# An antibody Fv against a Pseudomonas prophage PssSM-01 protein

Target, from prophage PssSM-01: MSKITIKLELDELQAQHYLLWLTSQYEVTMADIWYSDRYRNVPSGQRAPKVLEDLPYLAGICKTRSELKKQLVVTAAEHVQ

Starting Fv: VH: EVQLQQSGPELVKPGASVKMSCKASGYTFTDHFMHWVKQKPGQGLEWIGFINIKKDSTKYNEKFKGKATLTSDKSSSTAYMELSSLTSKDSAVYYCARALYGSYAMDYWGQGTTLTVSS VL: DVLMTQTPLSLPVSLGDQASISCRSSQSVTDEDLKGFFEWYLQKPGQSPKLLIYKISDRYSGVPDRFSGSGSGTDFTLKISRVEAEDLGVYYCFQSFHDPPTFGGGTKLEIK

This is the structural model for those sequences.
Amino acid sequence: MSKITIKLELDELQAQHYLLWLTSQYEVTMADIWYSDRYRNVPSGQRAPKVLEDLPYLAGICKTRSELKKQLVVTAAEHVQ
Amino acid sequence: EVQLQQSGPELVKPGASVKMSCKASGYTFTDHFMHWVKQKPGQGLEWIGFINIKKDSTKYNEKFKGKATLTSDKSSSTAYMELSSLTSKDSAVYYCARALYGSYAMDYWGQGTTLTVSS
Amino acid sequence: DVLMTQTPLSLPVSLGDQASISCRSSQSVTDEDLKGFFEWYLQKPGQSPKLLIYKISDRYSGVPDRFSGSGSGTDFTLKISRVEAEDLGVYYCFQSFHDPPTFGGGTKLEIK
């Protein structure tokens, strides 16, 4: 599988709001499937890696979310919803 | 206003079954899982299971498999729990609780249904 | 099953005191990127439980800012900066990371 590299410049507000949105998508998806028959028998510490292997878009969300956190100064806990 | 209205108290004999209800209002019933929780008098809380109402699928604590059956009726916005082969150990207050969207957190709880199993 | 051990079992306070309640799990109930499997609930006498804190530290809507949650891995804390009469009752922690989801044994916050 070839890899694609994207270079983006976001202002801080754009990056913060996008991180919030990506975090929400990740958490909602994980909650929806965590105890489904497909994943319930996977040990909890190994379940997220298995999900990311099965759902490439979620793996992409996870990577983007991680890079945004890395580039932003950590602030007070962010949560919306 | 979100409300979960549970059915009234039950007094039953050992060996019987009981089906209790939890009527939801004030939100989109199918958007939220429904948990069921047991509390024996003067004791803590024990998770029984939940139902994914949209998919009509259930998840049980292994301790309650074969004891509890969770169902729902989308047309009446009502969740049900049936308890079978009752013993005195099943005497407790039973709660239904709505899951917060996208979470397992239980943000609204019913008032509880008291079950007494006595001979 | 994951054991959730709360301390103290009983916490007598005077109104206006600070209070701190601990919950320790027998296994980690968080992942670096997954905090949505740990909550705190309050059950007042004769009432159903109410959600206070979810995602370890997020206050549920309508919960006063005198409540704060913190922790990671196996160690979690609920703090109340100035206890009011409406805060009295039994506090439960809850994890849903491991099957089955489990509650802590409860901590009773009561008047001295």

The site was largely helical, taking in target residues from Tyr26 to Trp34 and from Ser44 to Ala48, with Tyr35 and Arg40 in a loop between them. Every structure, and every verdict on whether binding rose, fell or held, was computed rather than measured.

Binder residues are marked VH or VL and numbered sequentially along each chain; unmarked residues belong to the target. Each design was made from, and compared with, the best so far, called the working design.

## Design 1

Under VH Tyr104→Arg + VL Asp33→His, predicted binding was far worse. VH Tyr104, in CDR-H3, had rested against Ala31, Trp34 and Tyr35 and hydrogen-bonded to the Ala31 backbone, while VL Asp33, in CDR-L1, had only grazed the target. No reliable pose emerged. Arginine's charge may have suited that largely nonpolar patch poorly.

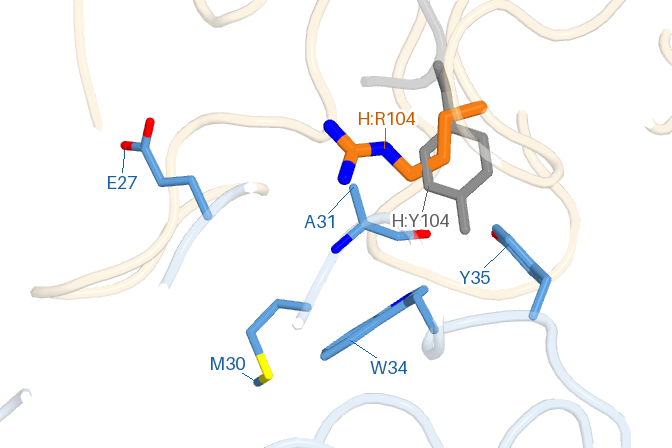
VH Tyr104→Arg near Ala31, Trp34 and Tyr35, with the old side chain gray, the new one orange and target residues blue. The close-ups each come from a single predicted structure, whose polar contacts are dashed; the text follows the consensus of the predictions, so the two can differ.

## Design 2

Introducing VH Tyr104→Ile + VL Asp33→Ile brought a decline in predicted binding, again without a dependable pose. Isoleucine kept VH 104 nonpolar but lacked a flat ring, and at VL 33 it removed a negative charge near Arg65 and Lys69. Either loss could have mattered.

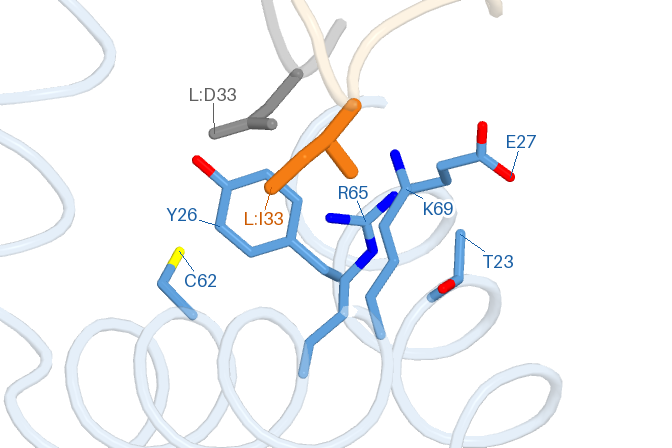
VL Asp33→Ile near Tyr26, Cys62, Arg65 and Lys69.

## Design 3

Regarding the target, the VH Ile53→Pro + VH Tyr104→Phe variant was predicted to be about as good a binder as the working design. VH 53, in CDR-H2, made no lasting contact before or after. Phenylalanine gave up the hydrogen bond to Ala31 but still lay against Ala31, Trp34 and Tyr35, suggesting that the ring mattered more than the hydroxyl. Neither edit was kept.

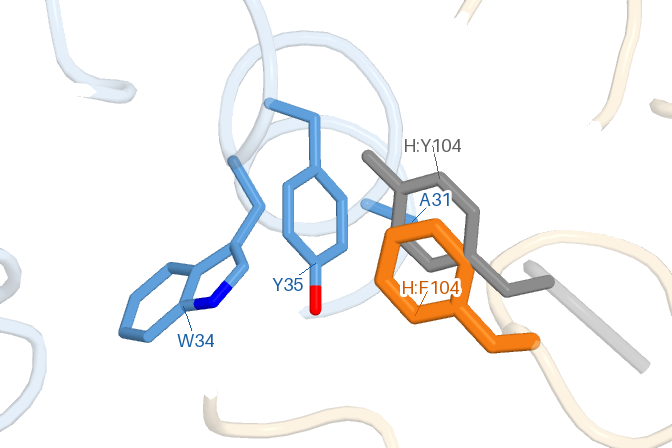
VH Tyr104→Phe beside Ala31, Trp34 and Tyr35.

## Design 4

Under VH Tyr104→Gly + VL Asp58→Asn, modelled binding was much worse, and the Fv could not be placed with confidence. VL Asp58, in CDR-L2, had no regular contact to lose, so removal of the VH 104 ring was the likelier cause, though it was not tested alone.

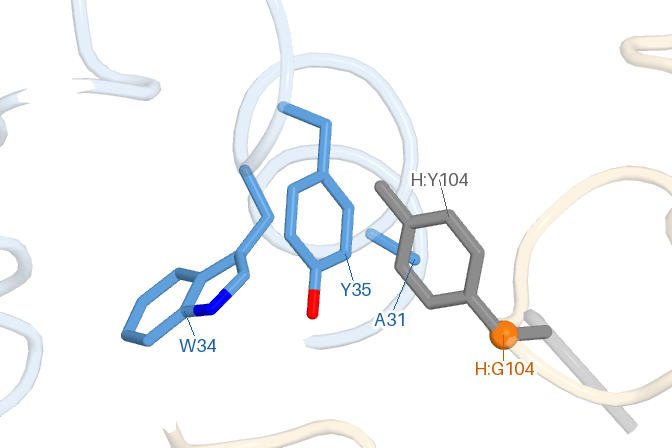
VH Tyr104→Gly beside Ala31, Trp34 and Tyr35.

## Design 5

Introducing VL Phe97→Tyr produced no real shift in predicted binding. This CDR-L3 residue still lay against Trp34 and Ser44 and hydrogen-bonded to both through its main chain. Tyrosine added a bond to the Ser44 backbone, perhaps worth little more than the bonds to water it replaced. The starting Fv remained the working design.

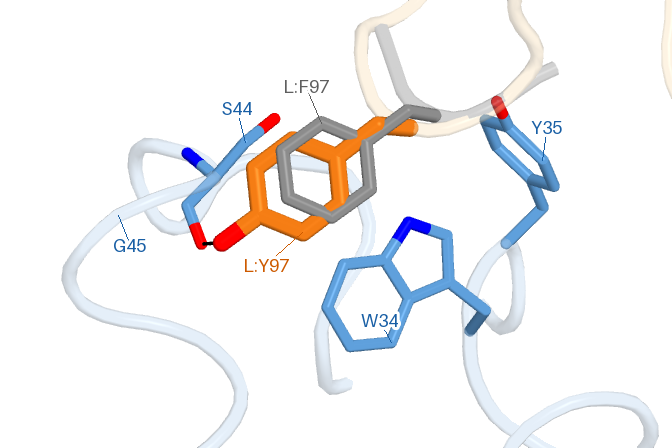
VL Phe97→Tyr among Trp34, Tyr35, Ser44 and Gly45.

## Design 6

The VL Asp31→Glu variant was expected to bind the target about as well as the working design, and was not kept. In CDR-L1, aspartate had brushed Ala48. The longer glutamate also reached Ser44 and Gly45, but only lightly, while VH Lys59 lost its packing against Arg40.

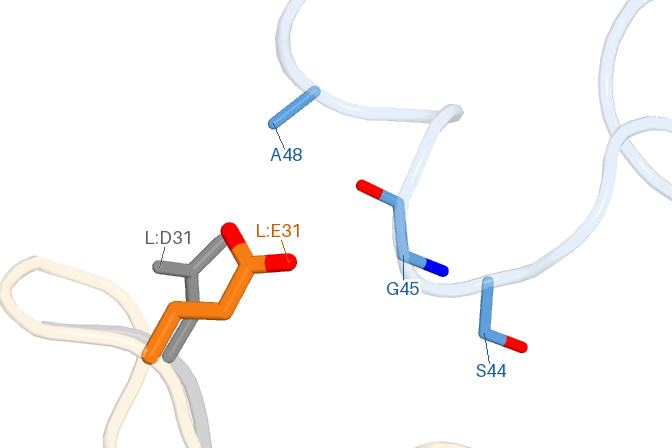
VL Asp31→Glu near Ser44, Gly45 and Ala48.

## Design 7

Under VH Tyr101→Val + VL Phe97→Ile, predicted binding was essentially unaffected. The smaller valine, in CDR-H3, all but lost contact with Val28, and isoleucine held Trp34 but released Ser44. Other contacts shifted: VH Tyr104 stopped packing against Trp34, for example, while VH Phe33 met Ala31 and VH Asn52 hydrogen-bonded to Asp32. Gains may have offset losses, and the pair was set aside.

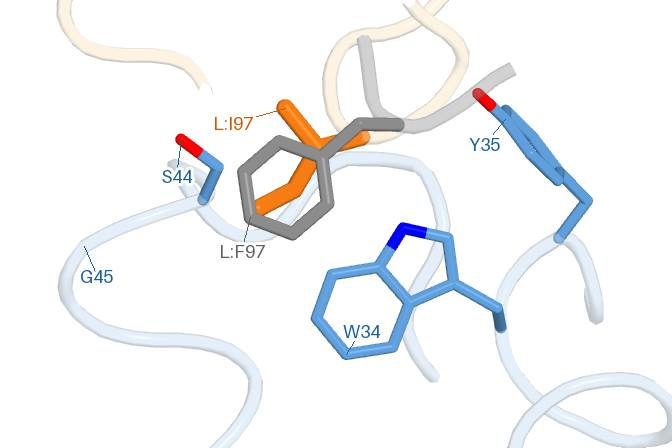
VL Phe97→Ile among Trp34, Tyr35, Ser44 and Gly45.

## Design 8

Introducing VL Asp33→Leu + VL Asp99→Ser lowered predicted binding. Leucine settled against Cys62 but offered no charge to nearby Arg65 and Lys69. In CDR-L3, serine kept the aspartate's contact with Tyr35 but not its salt bridge to Arg40. With two acids removed together from basic surroundings, the cost could not be assigned to either.

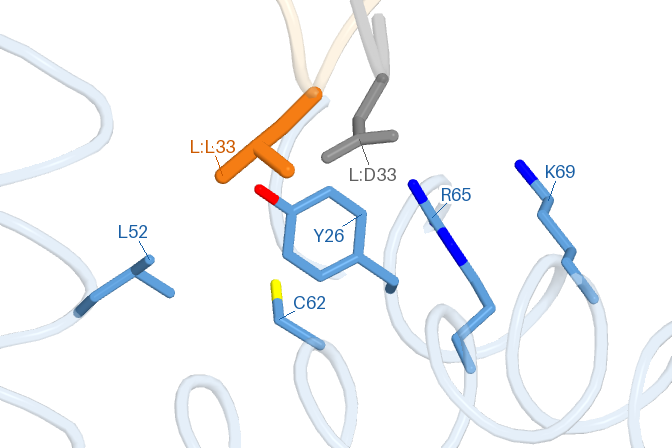
VL Asp33→Leu near Tyr26, Cys62, Arg65 and Lys69.

## Design 9

Regarding the target, the VL Phe97→Tyr + VL Asp99→Gly variant was a better predicted binder and became the working design. Tyrosine again bonded to the Ser44 backbone, while glycine abandoned the Arg40 salt bridge and scarcely reached Tyr35.

Since the tyrosine alone had been neutral in design 5, the glycine appeared to contribute, by itself or in partnership. The contacts did not explain how, although glycine may have let CDR-L3 relax. The Arg40 bridge was evidently dispensable here, which cast more suspicion on the VL 33 edit in design 8.

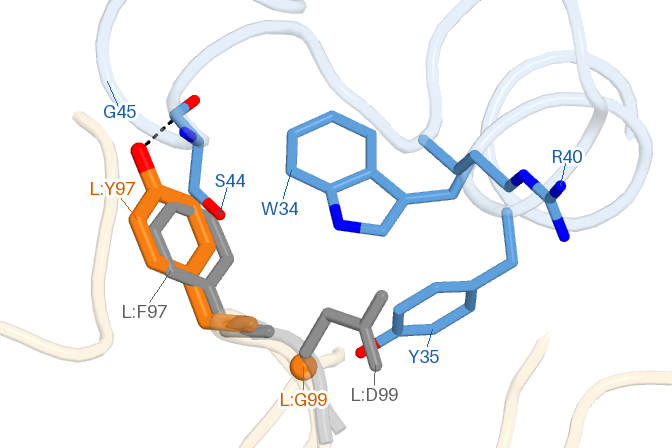
VL Phe97→Tyr + VL Asp99→Gly with Trp34, Tyr35, Arg40, Ser44 and Gly45.

## Design 10

Under VL Leu34→Met, computed binding was worse. Leucine, in CDR-L1, had nestled against Tyr26, Met30 and Trp34. Methionine kept all three and added Ala48, but a salt bridge that the working design had formed between VL Asp33 and Arg65 disappeared. The longer, more flexible side chain may have unsettled its neighbour.

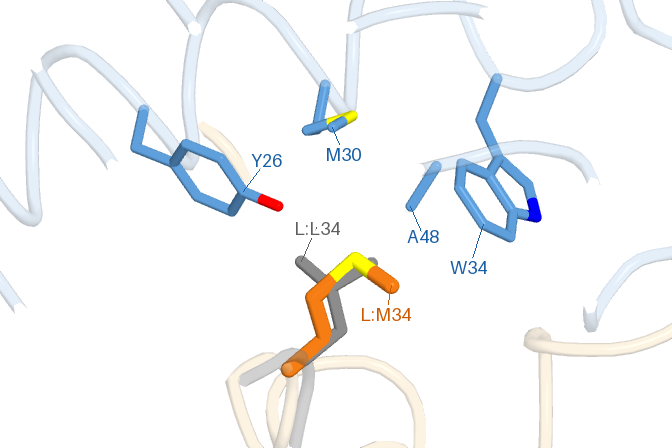
VL Leu34→Met among Tyr26, Met30, Trp34 and Ala48.

## Design 11

Introducing VH Tyr104→Trp + VL Tyr97→Gly caused a steep decline in predicted binding and left no trustworthy pose. Both tyrosines had lain against Trp34. Tryptophan may have been too bulky at one position, or glycine may have left too large a gap at the other.

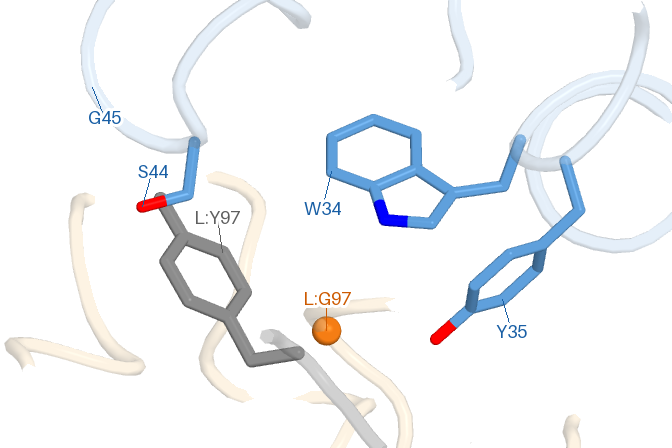
VL Tyr97→Gly among Trp34, Tyr35, Ser44 and Gly45.

## Design 12

The VL Leu34→Gln variant was predicted to bind the target less well than the working design. Glutamine hydrogen-bonded to Tyr26 and met Ala48 but gave up leucine's nonpolar packing against Tyr26, Met30 and Trp34. As with methionine, the bridge from VL Asp33 to Arg65 was lost. Both results suggested a preference for leucine's compact, branched shape.

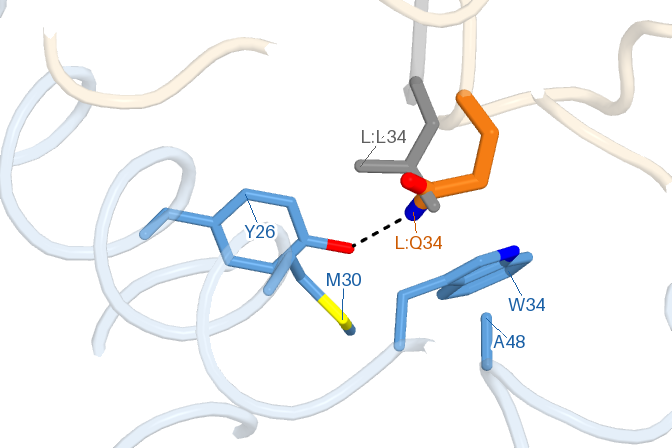
VL Leu34→Gln among Tyr26, Met30, Trp34 and Ala48.

## Design 13

Under VL Leu34→Lys + VL Tyr97→Leu, predicted binding was far worse, with no convincing pose. Lysine put a charge where leucine had faced a hydrophobic cluster, and VL 97 lost its ring beside Trp34 and Ser44. An aliphatic residue at VL 97 had been tolerated in design 7, making lysine the stronger suspect, though an unproven one.

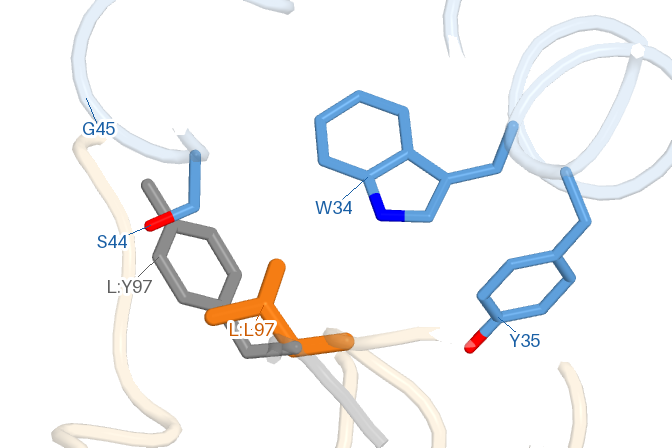
VL Tyr97→Leu among Trp34, Tyr35, Ser44 and Gly45.

## Design 14

Introducing VL Ser96→Arg + VL His98→Phe sharply reduced predicted binding, and the pose became uncertain. In CDR-L3, serine had made a main-chain hydrogen bond to Tyr35, and histidine had touched and hydrogen-bonded to Ser44. Arginine may have crowded the loop, and phenylalanine's side chain could not replace the histidine's bond.

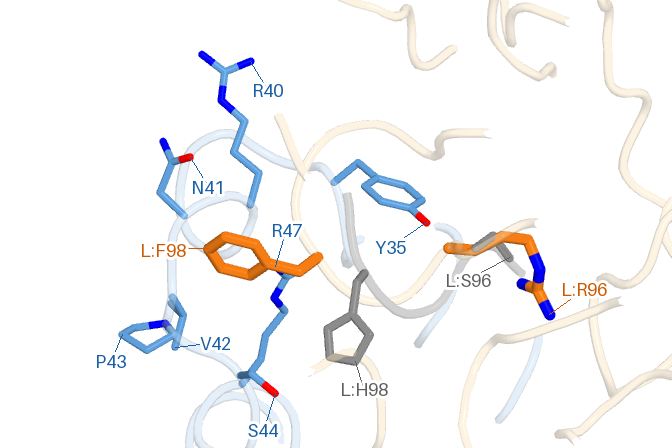
VL Ser96→Arg + VL His98→Phe near Tyr35, Arg40, Ser44 and Arg47.

## Design 15

Regarding the target, the VL Asp31→Glu variant was predicted to be a better binder, and it became the working design. Aspartate had skimmed Ser44 and Ala48; glutamate extended this light contact to Trp34 and Gly45, and VL Asp33 gained a salt bridge to Lys69. The benefit may thus have come indirectly, through the seating of CDR-L1. The same edit had been neutral in design 6, so its value seemed to depend on the CDR-L3 edits adopted since.

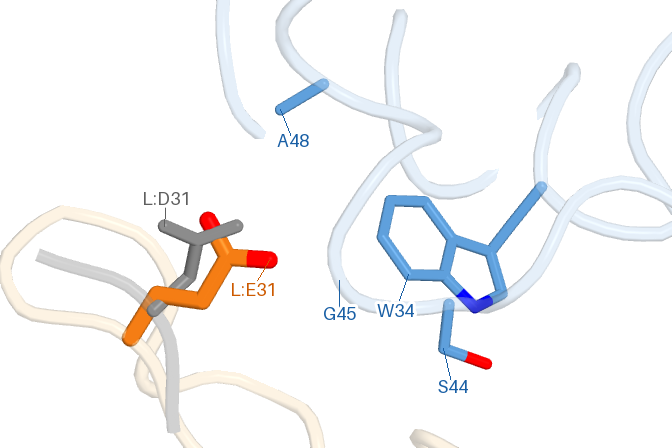
VL Asp31→Glu near Trp34, Ser44, Gly45 and Ala48.

## Design 16

Under VH Lys59→Met + VL Gly36→Thr, predicted binding was better, and both edits were carried forward. In CDR-H2, methionine preserved lysine's packing against Tyr35 while removing a positive charge close to Arg40. In CDR-L1, threonine rested against Glu27, where glycine had made no lasting contact. VL Asp33 also gained a main-chain hydrogen bond to Arg65, though VL Pro101 left Tyr35. Reduced repulsion and added packing were both plausible contributors.

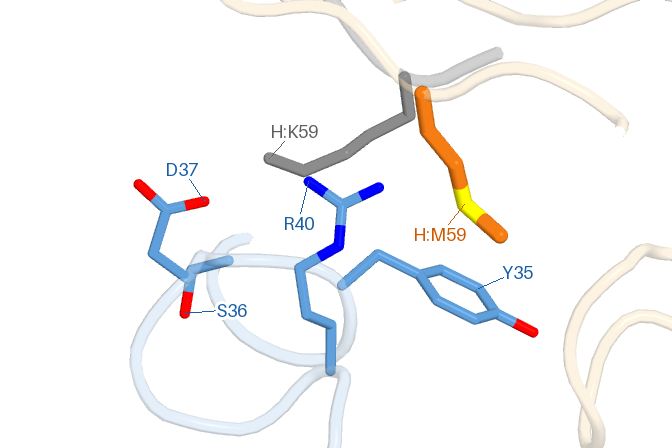
VH Lys59→Met near Tyr35, Asp37 and Arg40.

## Design 17

Introducing VH Met59→Lys + VL Tyr97→Phe, which restored two starting residues, brought a decline in predicted binding. Lysine again placed its charge beside Arg40. Phenylalanine kept the packing against Trp34 and Ser44 but lacked tyrosine's hydrogen bonds to the backbone of Ser44 and, by now, Gly45. The result supported the adopted pair without separating their contributions.

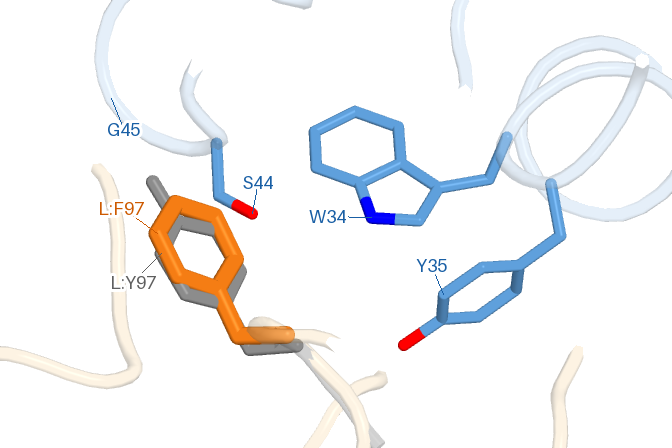
VL Tyr97→Phe among Trp34, Tyr35, Ser44 and Gly45.

## Design 18

The VH Thr58→Pro + VH Ser103→Lys variant was predicted to be a far worse binder than the working design. Threonine, in CDR-H2, had only brushed Arg40, and serine, in CDR-H3, Ala31. Proline made no sustained contact, and lysine approached Asp32 without forming a salt bridge. Meanwhile VH Lys55 lost its own bridge to Asp32, and VH Tyr101 left Val28. A rigid proline or a crowding lysine may have displaced the VH loops.

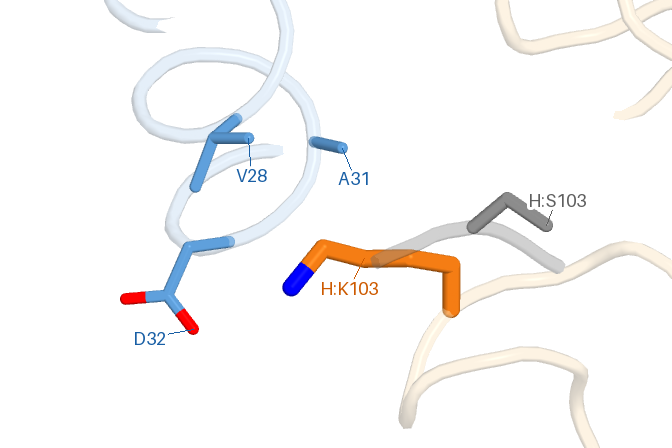
VH Ser103→Lys near Val28, Ala31 and Asp32, with the old binder laid onto the new pose.

## The final design and the target's preferences

Design 16 was the best overall, with a confidently modelled interface and far better predicted binding than the start. It carried VH Lys59→Met + VL Asp31→Glu + VL Gly36→Thr + VL Phe97→Tyr + VL Asp99→Gly.

Final Fv: VH: EVQLQQSGPELVKPGASVKMSCKASGYTFTDHFMHWVKQKPGQGLEWIGFINIKKDSTMYNEKFKGKATLTSDKSSSTAYMELSSLTSKDSAVYYCARALYGSYAMDYWGQGTTLTVSS VL: DVLMTQTPLSLPVSLGDQASISCRSSQSVTEEDLKTFFEWYLQKPGQSPKLLIYKISDRYSGVPDRFSGSGSGTDFTLKISRVEAEDLGVYYCFQSYHGPPTFGGGTKLEIK

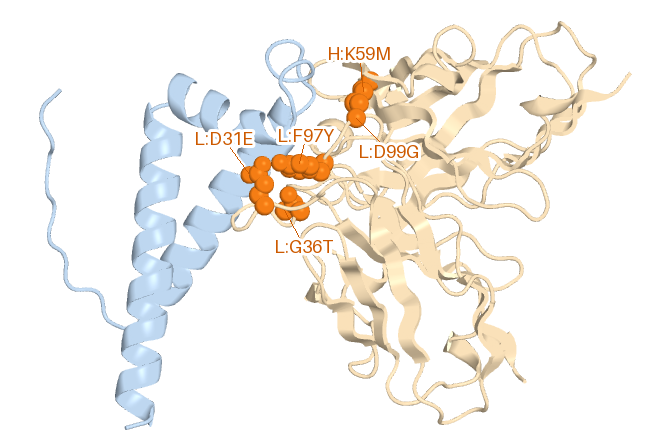
The final complex, with the target pale blue, the binder pale orange and side chains that differ from the start as orange spheres.

The predictions favored a nonpolar core around Trp34 and Tyr35: tyrosine or phenylalanine at VH 104 and leucine at VL 34, alongside the untested VH Phe50 and VL Phe37. In CDR-L3 they favored tyrosine at VL 97 paired with glycine at VL 99, with VL Ser96 and VL His98 retained for their hydrogen bonds to Tyr35 and Ser44.

At the rim, the best model paired VL Asp33 with Lys69, VH Lys55 with Asp32 and VL Lys55 with Glu27. Glutamate at VL 31 was favored once CDR-L3 had changed, as was the combination of uncharged methionine at VH 59 and threonine at VL 36.

The predictions argued against longer or polar replacements for VL Leu34. On the weaker evidence of paired edits, they also disfavored losing the ring at VH 104 or the acid at VL 33, stripping VL 97 to glycine, enlarging VL 96 and VL 98, and combining proline at VH 58 with lysine at VH 103.